The surface that the binder covered had three parts: a pair of helices bearing aromatic and other nonpolar side chains, a neighbouring patch of short strands and cysteine-rich loops, and a loop carrying several arginines. It belonged to the target, the flagellar transcriptional regulator FlhC from Cupriavidus.

The target sequence was: MKTTAQTAPARSALQDASDTQLAIELIGLGARPQVVEAEVTLSRSRVYRLYRELTGGSPPKGMLPFSADWFVTWRPNAHASYLLSVHEYMQQRAGLPGIRAVLNSYRVYAEHMKANNEECLISFTRFWTLVRFCEGGLLQLSTCPCCGGRFVTHAHEPLASFICTLCQPPSRVRRSVRRETPHATANAPAAVLGNRPPVAMPGFGMVPAL

The starting binder, a 78-residue helical miniprotein, was: MSAAEAAERFLKRLIKETKDKKDKKELKKMLKKVKKIKDASPVTIYFFLRFSNYELAEVGATSDERREMYEIADMVFE

Predicted starting complex, target first:
């Protein structure tokens, strides 16, 4: 457990340099000042001074305008689900702590979008907020019964009707004619879409060959 | 067989099954990308294959086909 000792000699030059370097990295990824202030112990005036030094101007004003609901809408959900999957990998397999997992996950996403000549739909600040919503218990990763992928859902919603946005995109999204899904079945329950329960065994079910 | 080789075989199969010329062209682009990254690090291959699921959805890949690609990506760490 960390012990907080707060007086003049308690803050080392190494900790102050580490906080300054982190602030620089966050600003470089476009983080809003509220994010930087949440992640480092620098004063607001020092954060704003770093913004001026690094960007030549003032940071955006105003509150963070993000809601949890945005991350479950079709297109943001796809990107958020990818980002949280990378974040899970960074924390659990790469062993990165806290904000370092967030930073490295976003860099992977940004490089992928750049390689595809696409703008990042999710800003760094939105991704940071997404992680906070998951830590706060508002959002979670859930497994899609149709494809087996893991996707962002509301933490308190029943999962019985969940189908991910990749398996069932909204009707306004352009659809491939490759394997046409009739419009009449677009609202079919997950069970109708070929989600079969395993053979029940009250000790007697057969395990499918794999 | 490596995850990259499995992904190549998978994409070649989808290309043969795809009627729409625009979707077929996108699948061929994905195949070229897989061939370019097959000598990359395992982490790079893993995330490339997992993110390709979004492109597969846009070209009409079924839920079963996308599940297959997720399973192929998981082969990287087997």
């Amino acid at each position: 457990m960390k012990t907080t000792a707060q007086t003049a000699p308690a803050r080392s030059a190494l900790q102050d340099a580490s906080d300054t370097q982190l602030a620089i990295e966050l600003i470089g990824l476009g983080a809003r000042p509220q994010v930087v202030e949440a992640e480092v112990t620098l004063s607001r005036s020092r954060v704003y001074r770093l913004y001026r030094e690094l960007t030549g101007g003032s940071p955006p004003k105003g509150m963070l305008p993000f809601s949890a609901d945005w991350f479950v809408t079709w297109r943001p959900n796809a990107h958020a689900s990818y980002l949280l999957s990378v974040h899970e990998y960074m924390q659990q397999r790469a062993g990165l702590p806290g904000i370092r997992a967030v930073l490295n996950s976003y860099r992977v996403y940004a490089e992928h979008m750049k390689a595809n000549n696409e703008e990042c739909l999710i800003s760094f600040t939105r991704f940071w907020t997404l992680v906070r919503f998951c830590e706060g218990g508002l959002l979670q990763l859930s497994t899609c019964p149709c494809c087996g992928g893991r996707f962002v859902t509301h933490a308190h919603e029943p999962l019985a009707s969940f189908i991910c946005t990749l398996c069932q995109p909204p009707s306004r999204v352009r659809r491939s004619v490759r394997r046409e899904t009739p419009h009449a079945t677009a609202n079919a329950p997950a069970a109708v879409l070929g989600n079969r329960p395993p053979v029940a065994m009250p000790g007697f079910g057969m395990v499918p060959a794999l | 067989m490596s995850a990259a080789e499995a992904a190549e075989r998978f994409l070649k199969r989808l290309i043969k099954e795809t009627k729409d010329k625009k979707d077929k062209k996108e699948l061929k682009k994905m195949l070229k990308k897989v061939k370019k990254i097959k000598d990359a690090s395992p982490v790079t291959i893993y995330f490339f294959l997992r993110f390709s699921n979004y492109e597969l959805a846009e070209v009409g890949a079924t839920s079963d086909e996308r599940r297959e690609m997720y399973e192929i990506a998981d082969m990287v760490f087997e």

Every structure here was computed and every verdict on binding was a prediction, so nothing was measured.

At the start, the binder's third helix laid V43, F47, F51 and Y54 along the target's helices. Its fourth helix set S63, R66, R67 and Y70 against the cysteine-rich patch and E65 against the arginines. Each mutant was made from the running best and compared with it, and replacements always refer to binder residues.

The first mutant was R67→E, in the fourth helix. The arginine had hydrogen-bonded to the backbone of the target's P145 and C146 and rested against C147. Against the running best, R67→E was predicted to make a much poorer binder, and it was dropped. No reliable binding mode emerged. Backbone carbonyl oxygens carry partial negative charge, so a carboxylate facing them was probably repelled.

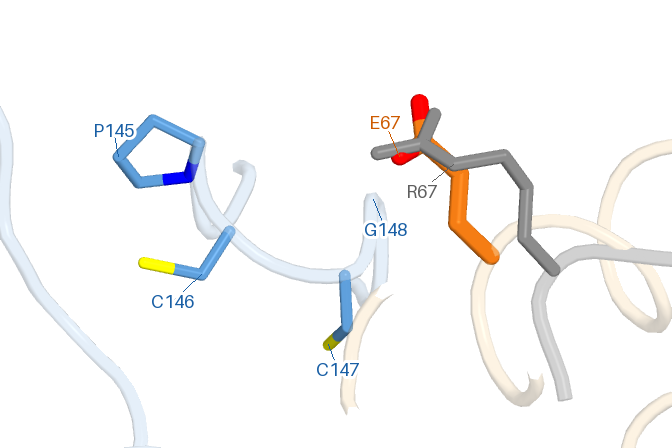
R67→E beside the target's P145, C146 and C147, with the old side chain gray, the new one orange and target residues blue. Only one of the repeated predictions is pictured each time, with dashes for its possible hydrogen bonds; the text goes by what most predictions agree on, which may be fewer bonds.

K22→I + D64→Q changed residues in the second and fourth helices, neither of which had a lasting contact with the target. The predicted takeaway was that binding held steady, and the starting design stayed. The binder shifted and its Y54 met the target's F204, but both new side chains remained out of contact, which probably explained their small effect.

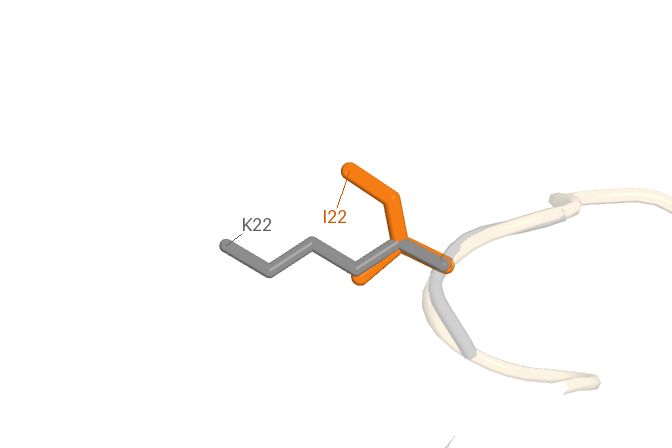
K22→I, with the old binder laid onto the new pose and no target residue near enough to draw.

In N53→E + E65→I, the third-helix asparagine had only grazed the target's L166, while the glutamate had formed salt bridges with R178 and R179. This mutant's predicted binding fell far below that of the running best, and no dependable placement was found. Isoleucine could not pair with arginine, and the new glutamate may have been unwelcome near a leucine; either could have been responsible.

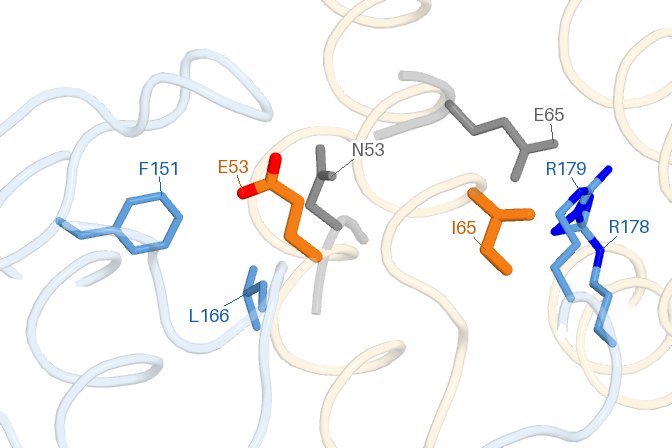
N53→E + E65→I laid onto the earlier pose, near the target's F151, L166, R178 and R179.

K29→R + R50→Q altered the second and third helices at positions with no regular target contact. The modelled interface was plausibly more stable afterwards, and this mutant became the running best. The binder settled differently, yet neither new residue made a steady contact, so the contacts did not explain the gain.

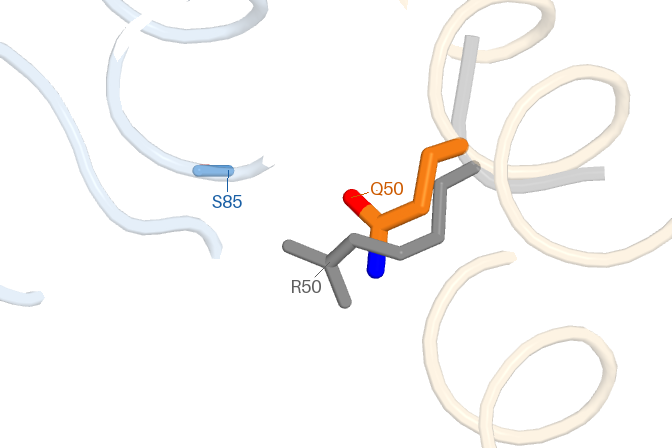
R50→Q near the target's S85.

Next came F47→G + Y70→H. The phenylalanine had lain against the target's Y82, S85, V86 and Y89, and the tyrosine against C147 and G149. The computed binding outlook was likely negative, and the pair was set aside. Histidine kept the tyrosine's partners, but glycine merely brushed Y82, V86 and H112, and in the shifted pose the binder's E58 lost its salt bridge to R75. Removing a large ring, and putting flexible glycine in a helix, seemed the likelier cause, though histidine could have contributed.

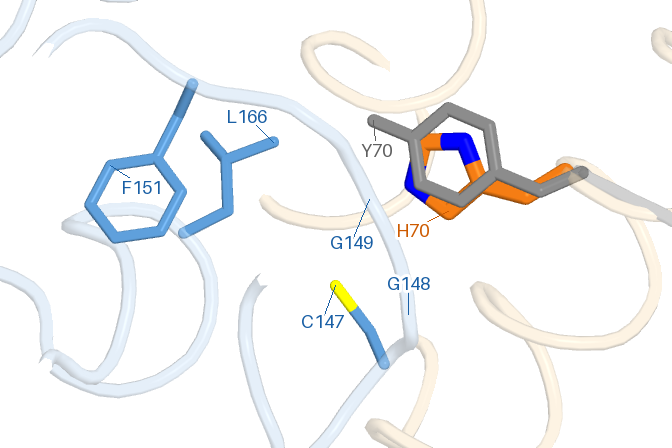
Y70→H beside the target's C147, G149 and F151.

K33→I + E65→A replaced a second-helix lysine that had hydrogen-bonded to the target's N116 and a glutamate then paired with R178. Grafting these onto the running best loosened its predicted grip, so they were not kept. The binder moved, I33 touched the target's M206, and A65 had no steady partner. Both polar links had gone together, and their costs could not be separated.

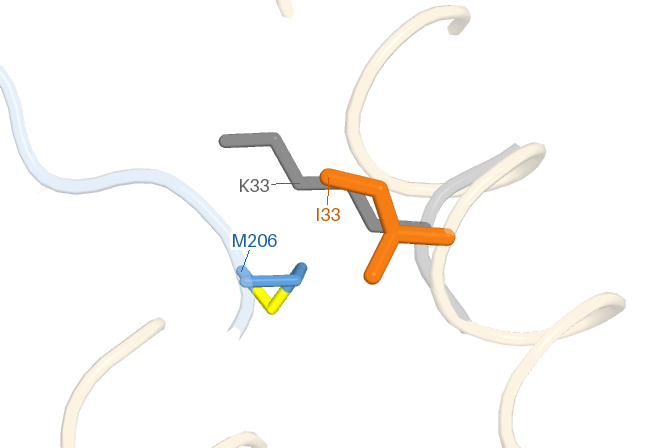
K33→I near the target's M206, with the old binder laid onto the new pose.

R66→N shortened a fourth-helix side chain that had rested on the target's C147 and L166. Against the running best, it was predicted to give a poorer binder and was discarded. Asparagine hardly reached either residue, and as the pose moved, the binder's F51 lost contact with H79. Arginine's hydrocarbon stem had probably suited this nonpolar spot better than a short, polar amide did.

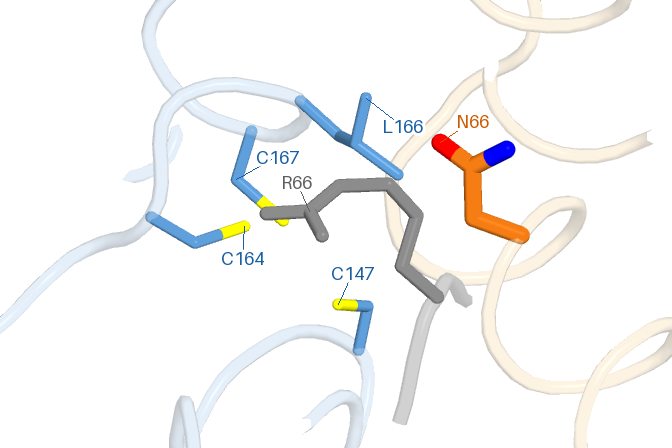
R66→N among the target's C147, C164, L166 and C167.

F48→I + Y70→W changed a third-helix ring lying against the target's H112 and the tyrosine over C147 and G149. The takeaway from the prediction was that binding deteriorated, leaving the running best in place. Both new residues kept the same partners, and the repositioned binder even gained a backbone hydrogen bond between its E58 and the target's R175. A poorer fit of either new shape was possible, but the contacts offered no clear explanation.

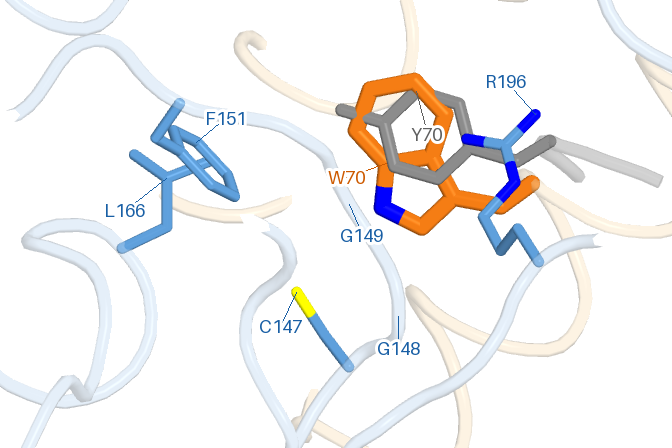
Y70→W beside the target's C147, G149, F151 and L166.

P42→E + Y54→I lay in the third helix, where the proline had no persistent target contact and the tyrosine had touched A78 and L166. This mutant's predicted binding far outperformed the running best, and both replacements were carried forward. E42 had no steady partner, while I54 sat against A78 and H79. The binder's Q50 now met Y82, and its F47 reached M90 and traded nonpolar contact with Y82 for a hydrogen bond involving the backbone. The smaller isoleucine may have let the helix seat better, although losing the proline could also have mattered.

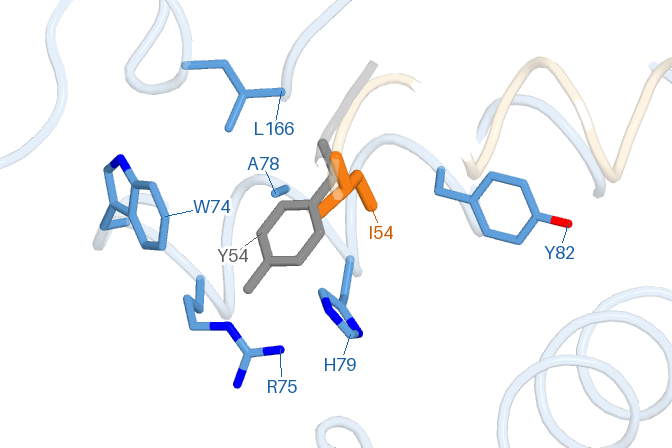
Y54→I among the target's A78, H79, Y82 and L166.

L14→W + A61→E involved a first-helix leucine that had just skimmed the target's R178 and a loop alanine with no steady contact. The modelled interface was plausibly far less stable, and the pair was rejected. The binder could not be placed with any certainty. A bulky tryptophan or a new charge in the loop might have disturbed its own fold, but that remained a guess.

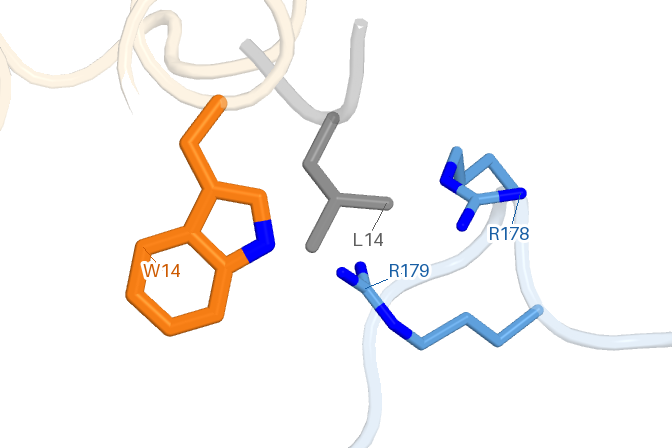
L14→W laid onto the earlier pose, near the target's R178 and R179.

In E17→Q + R66→V, the first-helix glutamate had by then only a faint contact with the target's R178, and the arginine lay on C147 and L166. The predicted binding outlook was likely neutral, so neither was adopted. Q17 leaned against R179, and V66 kept C147 while losing L166. Set beside the asparagine result, this suggested that position 66 needed nonpolar surface more than charge, though Q17 might have offset a loss.

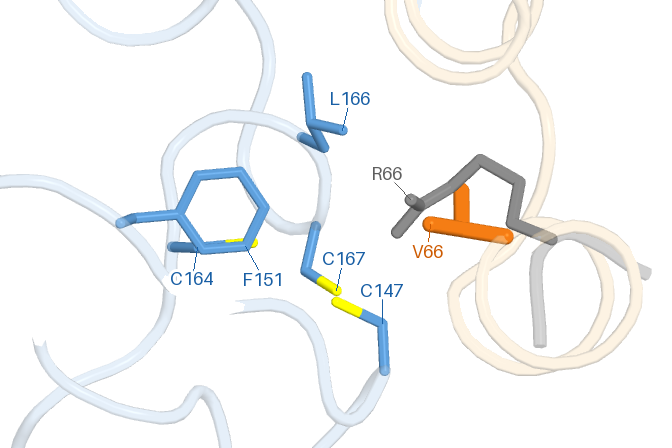
R66→V beside the target's C147, F151 and L166.

Y70→F removed just the hydroxyl from the ring covering the target's C147 and G149. Grafting it onto the running best left the predicted grip about the same, and tyrosine was retained. Phenylalanine kept those partners and added Y82 and F151. In the shifted pose, the binder's V43 gained V86, M90 and V108 while its F47 lost Y89 and M90. The hydroxyl therefore appeared dispensable.

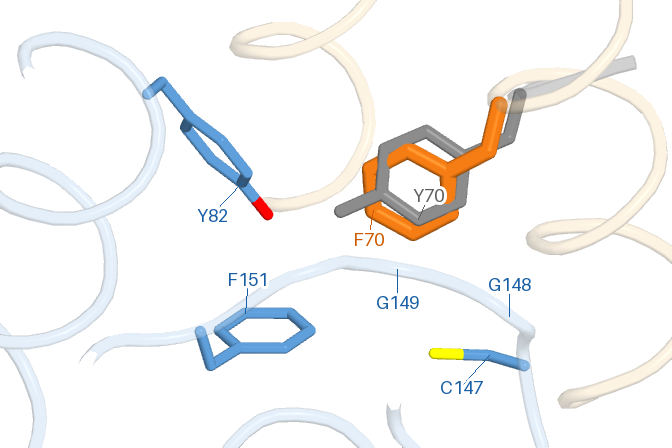
Y70→F among the target's Y82, C147, G149 and F151.

K22→E + E65→D reversed a charge that had no steady target contact and shortened the acid paired with the target's R178 and R179. The mutant was predicted to bind about as well as the running best, which stayed. The pose moved, E22 still had no partner, and D65 held a salt bridge with R178 alone. Keeping a negative charge there was apparently enough.

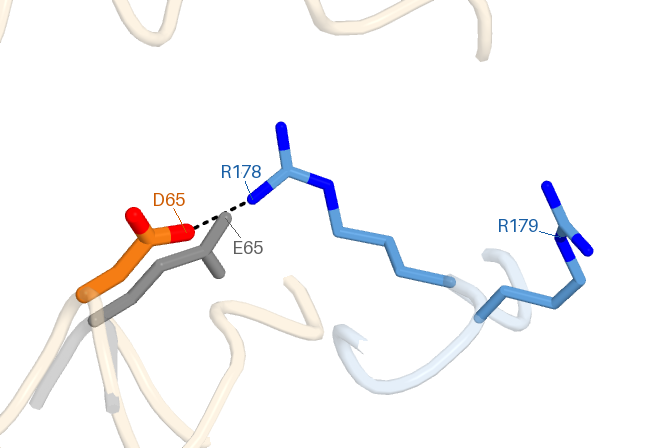
E65→D facing the target's R178 and R179.

F51→L + R66→W changed a third-helix ring nestled among the target's H79, Y82, Y109, H112 and M113, along with the arginine on C147 and L166. Here the predicted takeaway was that binding deteriorated sharply, and the mutant was abandoned. No trustworthy arrangement of the complex was obtained. Leucine may have underfilled the aromatic pocket, tryptophan may have crowded the cysteine-rich patch, or both.

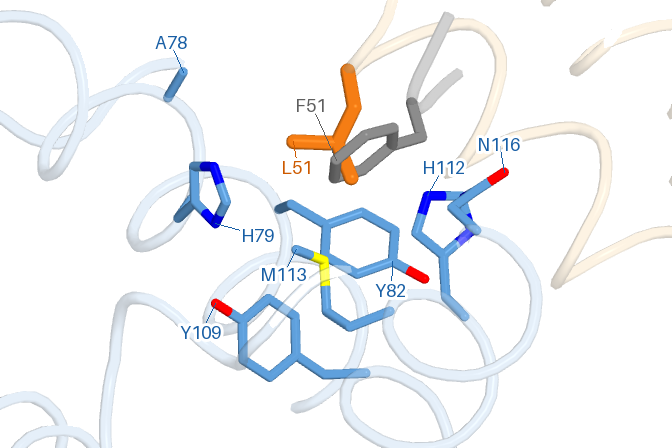
F51→L with the target's H79, Y82, Y109, H112 and M113.

T44→Y enlarged a third-helix residue that had made no consistent target contact. Its predicted binding underperformed the running best by a wide margin, so threonine stayed. The tyrosine met the target's Y89, and in a shifted pose the binder's I45 and L49 reached Y89 and V86. Meanwhile its V43 left Y89, and its K33 and F47 lost their hydrogen bonds to N116 and Y82. The ring probably forced the helix to present a different face, so the new contacts came at the expense of better ones.

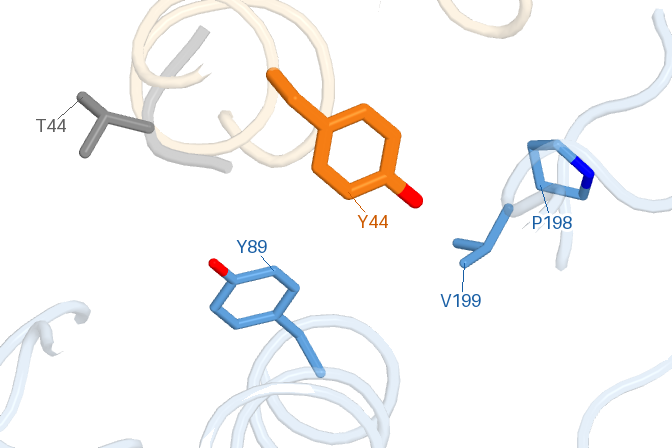
T44→Y near the target's Y89, P198 and V199, with the old binder laid onto the new pose.

R67→L returned to the arginine that bonded to the backbone of the target's P145 and C146 and lay against C147. The modelled interface was plausibly as stable as before, and the running best was unchanged. Leucine gave up the hydrogen bonds but kept C147, while the binder's T18 gained a hydrogen bond to R178. The earlier glutamate had thus probably suffered more from its negative charge than from the missing bonds.

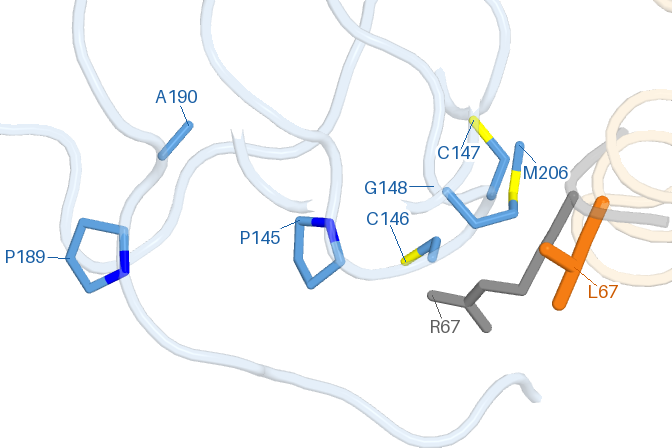
R67→L beside the target's P145, C146 and C147.

V43→A trimmed a third-helix side chain that rested on the target's Y89. The computed binding outlook was likely positive, and the mutant became the running best. Alanine still touched Y89, the binder's E42 now lay against that tyrosine and hydrogen-bonded to it, and its Y46 reached S85. Its F47 gave up Y89, M90 and the hydrogen bond to Y82. A smaller side chain probably let this end of the helix draw closer.

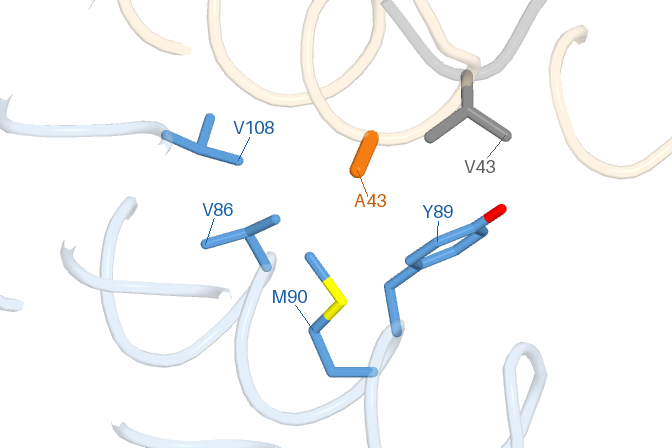
V43→A near the target's V86, Y89, M90 and V108.

A43→V + F47→T replaced the alanine on the target's Y89 and the ring then surrounded by Y82, V86, V108, Y109 and H112. Grafting the pair onto the running best weakened its predicted grip, and it was not kept. V43 touched Y89 and V108, while T47 hydrogen-bonded to Y82 and kept V108 and H112 but lost V86 and Y109. The binder's E42 and Y46 no longer lay against Y89. Restoring valine probably undid the preceding gain, so the cost of threonine itself was uncertain.

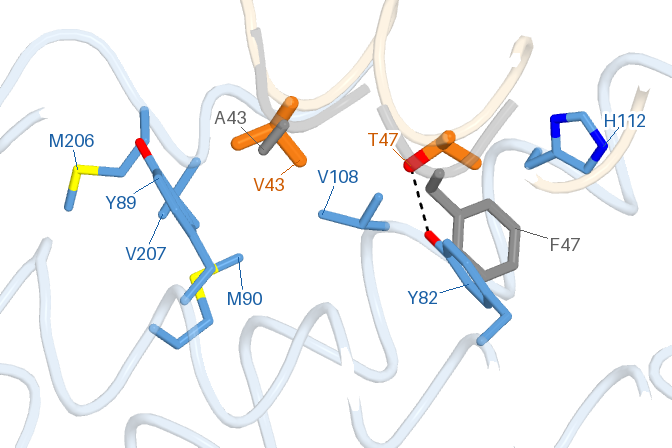
A43→V + F47→T among the target's Y82, Y89, V108 and H112.

The best design overall carried K29→R + P42→E + V43→A + R50→Q + Y54→I. It was predicted to bind far better than the starting design, with a confidently modelled interface.

Its sequence was: MSAAEAAERFLKRLIKETKDKKDKKELKRMLKKVKKIKDASEATIYFFLQFSNIELAEVGATSDERREMYEIADMVFE

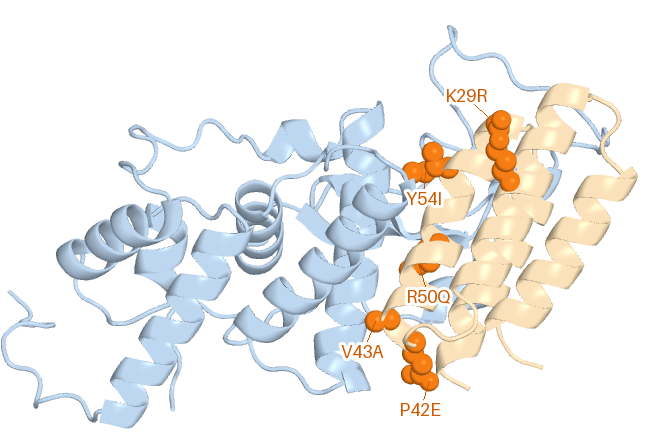
The whole final complex, with the target pale blue, the binder pale orange and side chains that differed from the start as orange spheres.

Taken together, the predictions favored a binder whose third helix sat closely along the target's helices. Phenylalanines at binder positions 47 and 51 filled the surface around Y82 and H112, and every mutant that removed one fared worse, though always alongside another replacement. Beside the target's Y89, position 43 did better as alanine than as valine, with E42 and Y46 supplying neighbouring contacts. Isoleucine at 54, against A78, and glutamine at 50, against Y82, belonged to favored pairs whose members were never tested separately.

On the fourth helix, the predictions favored nonpolar contact with the target's C147: arginine or perhaps valine at binder position 66, arginine or leucine at 67, and tyrosine or phenylalanine at 70. An acid at 65, facing R178 and R179, appeared worth keeping. The clearest things to avoid were a negative charge at 67, a short polar side chain at 66 and a bulky ring at 44.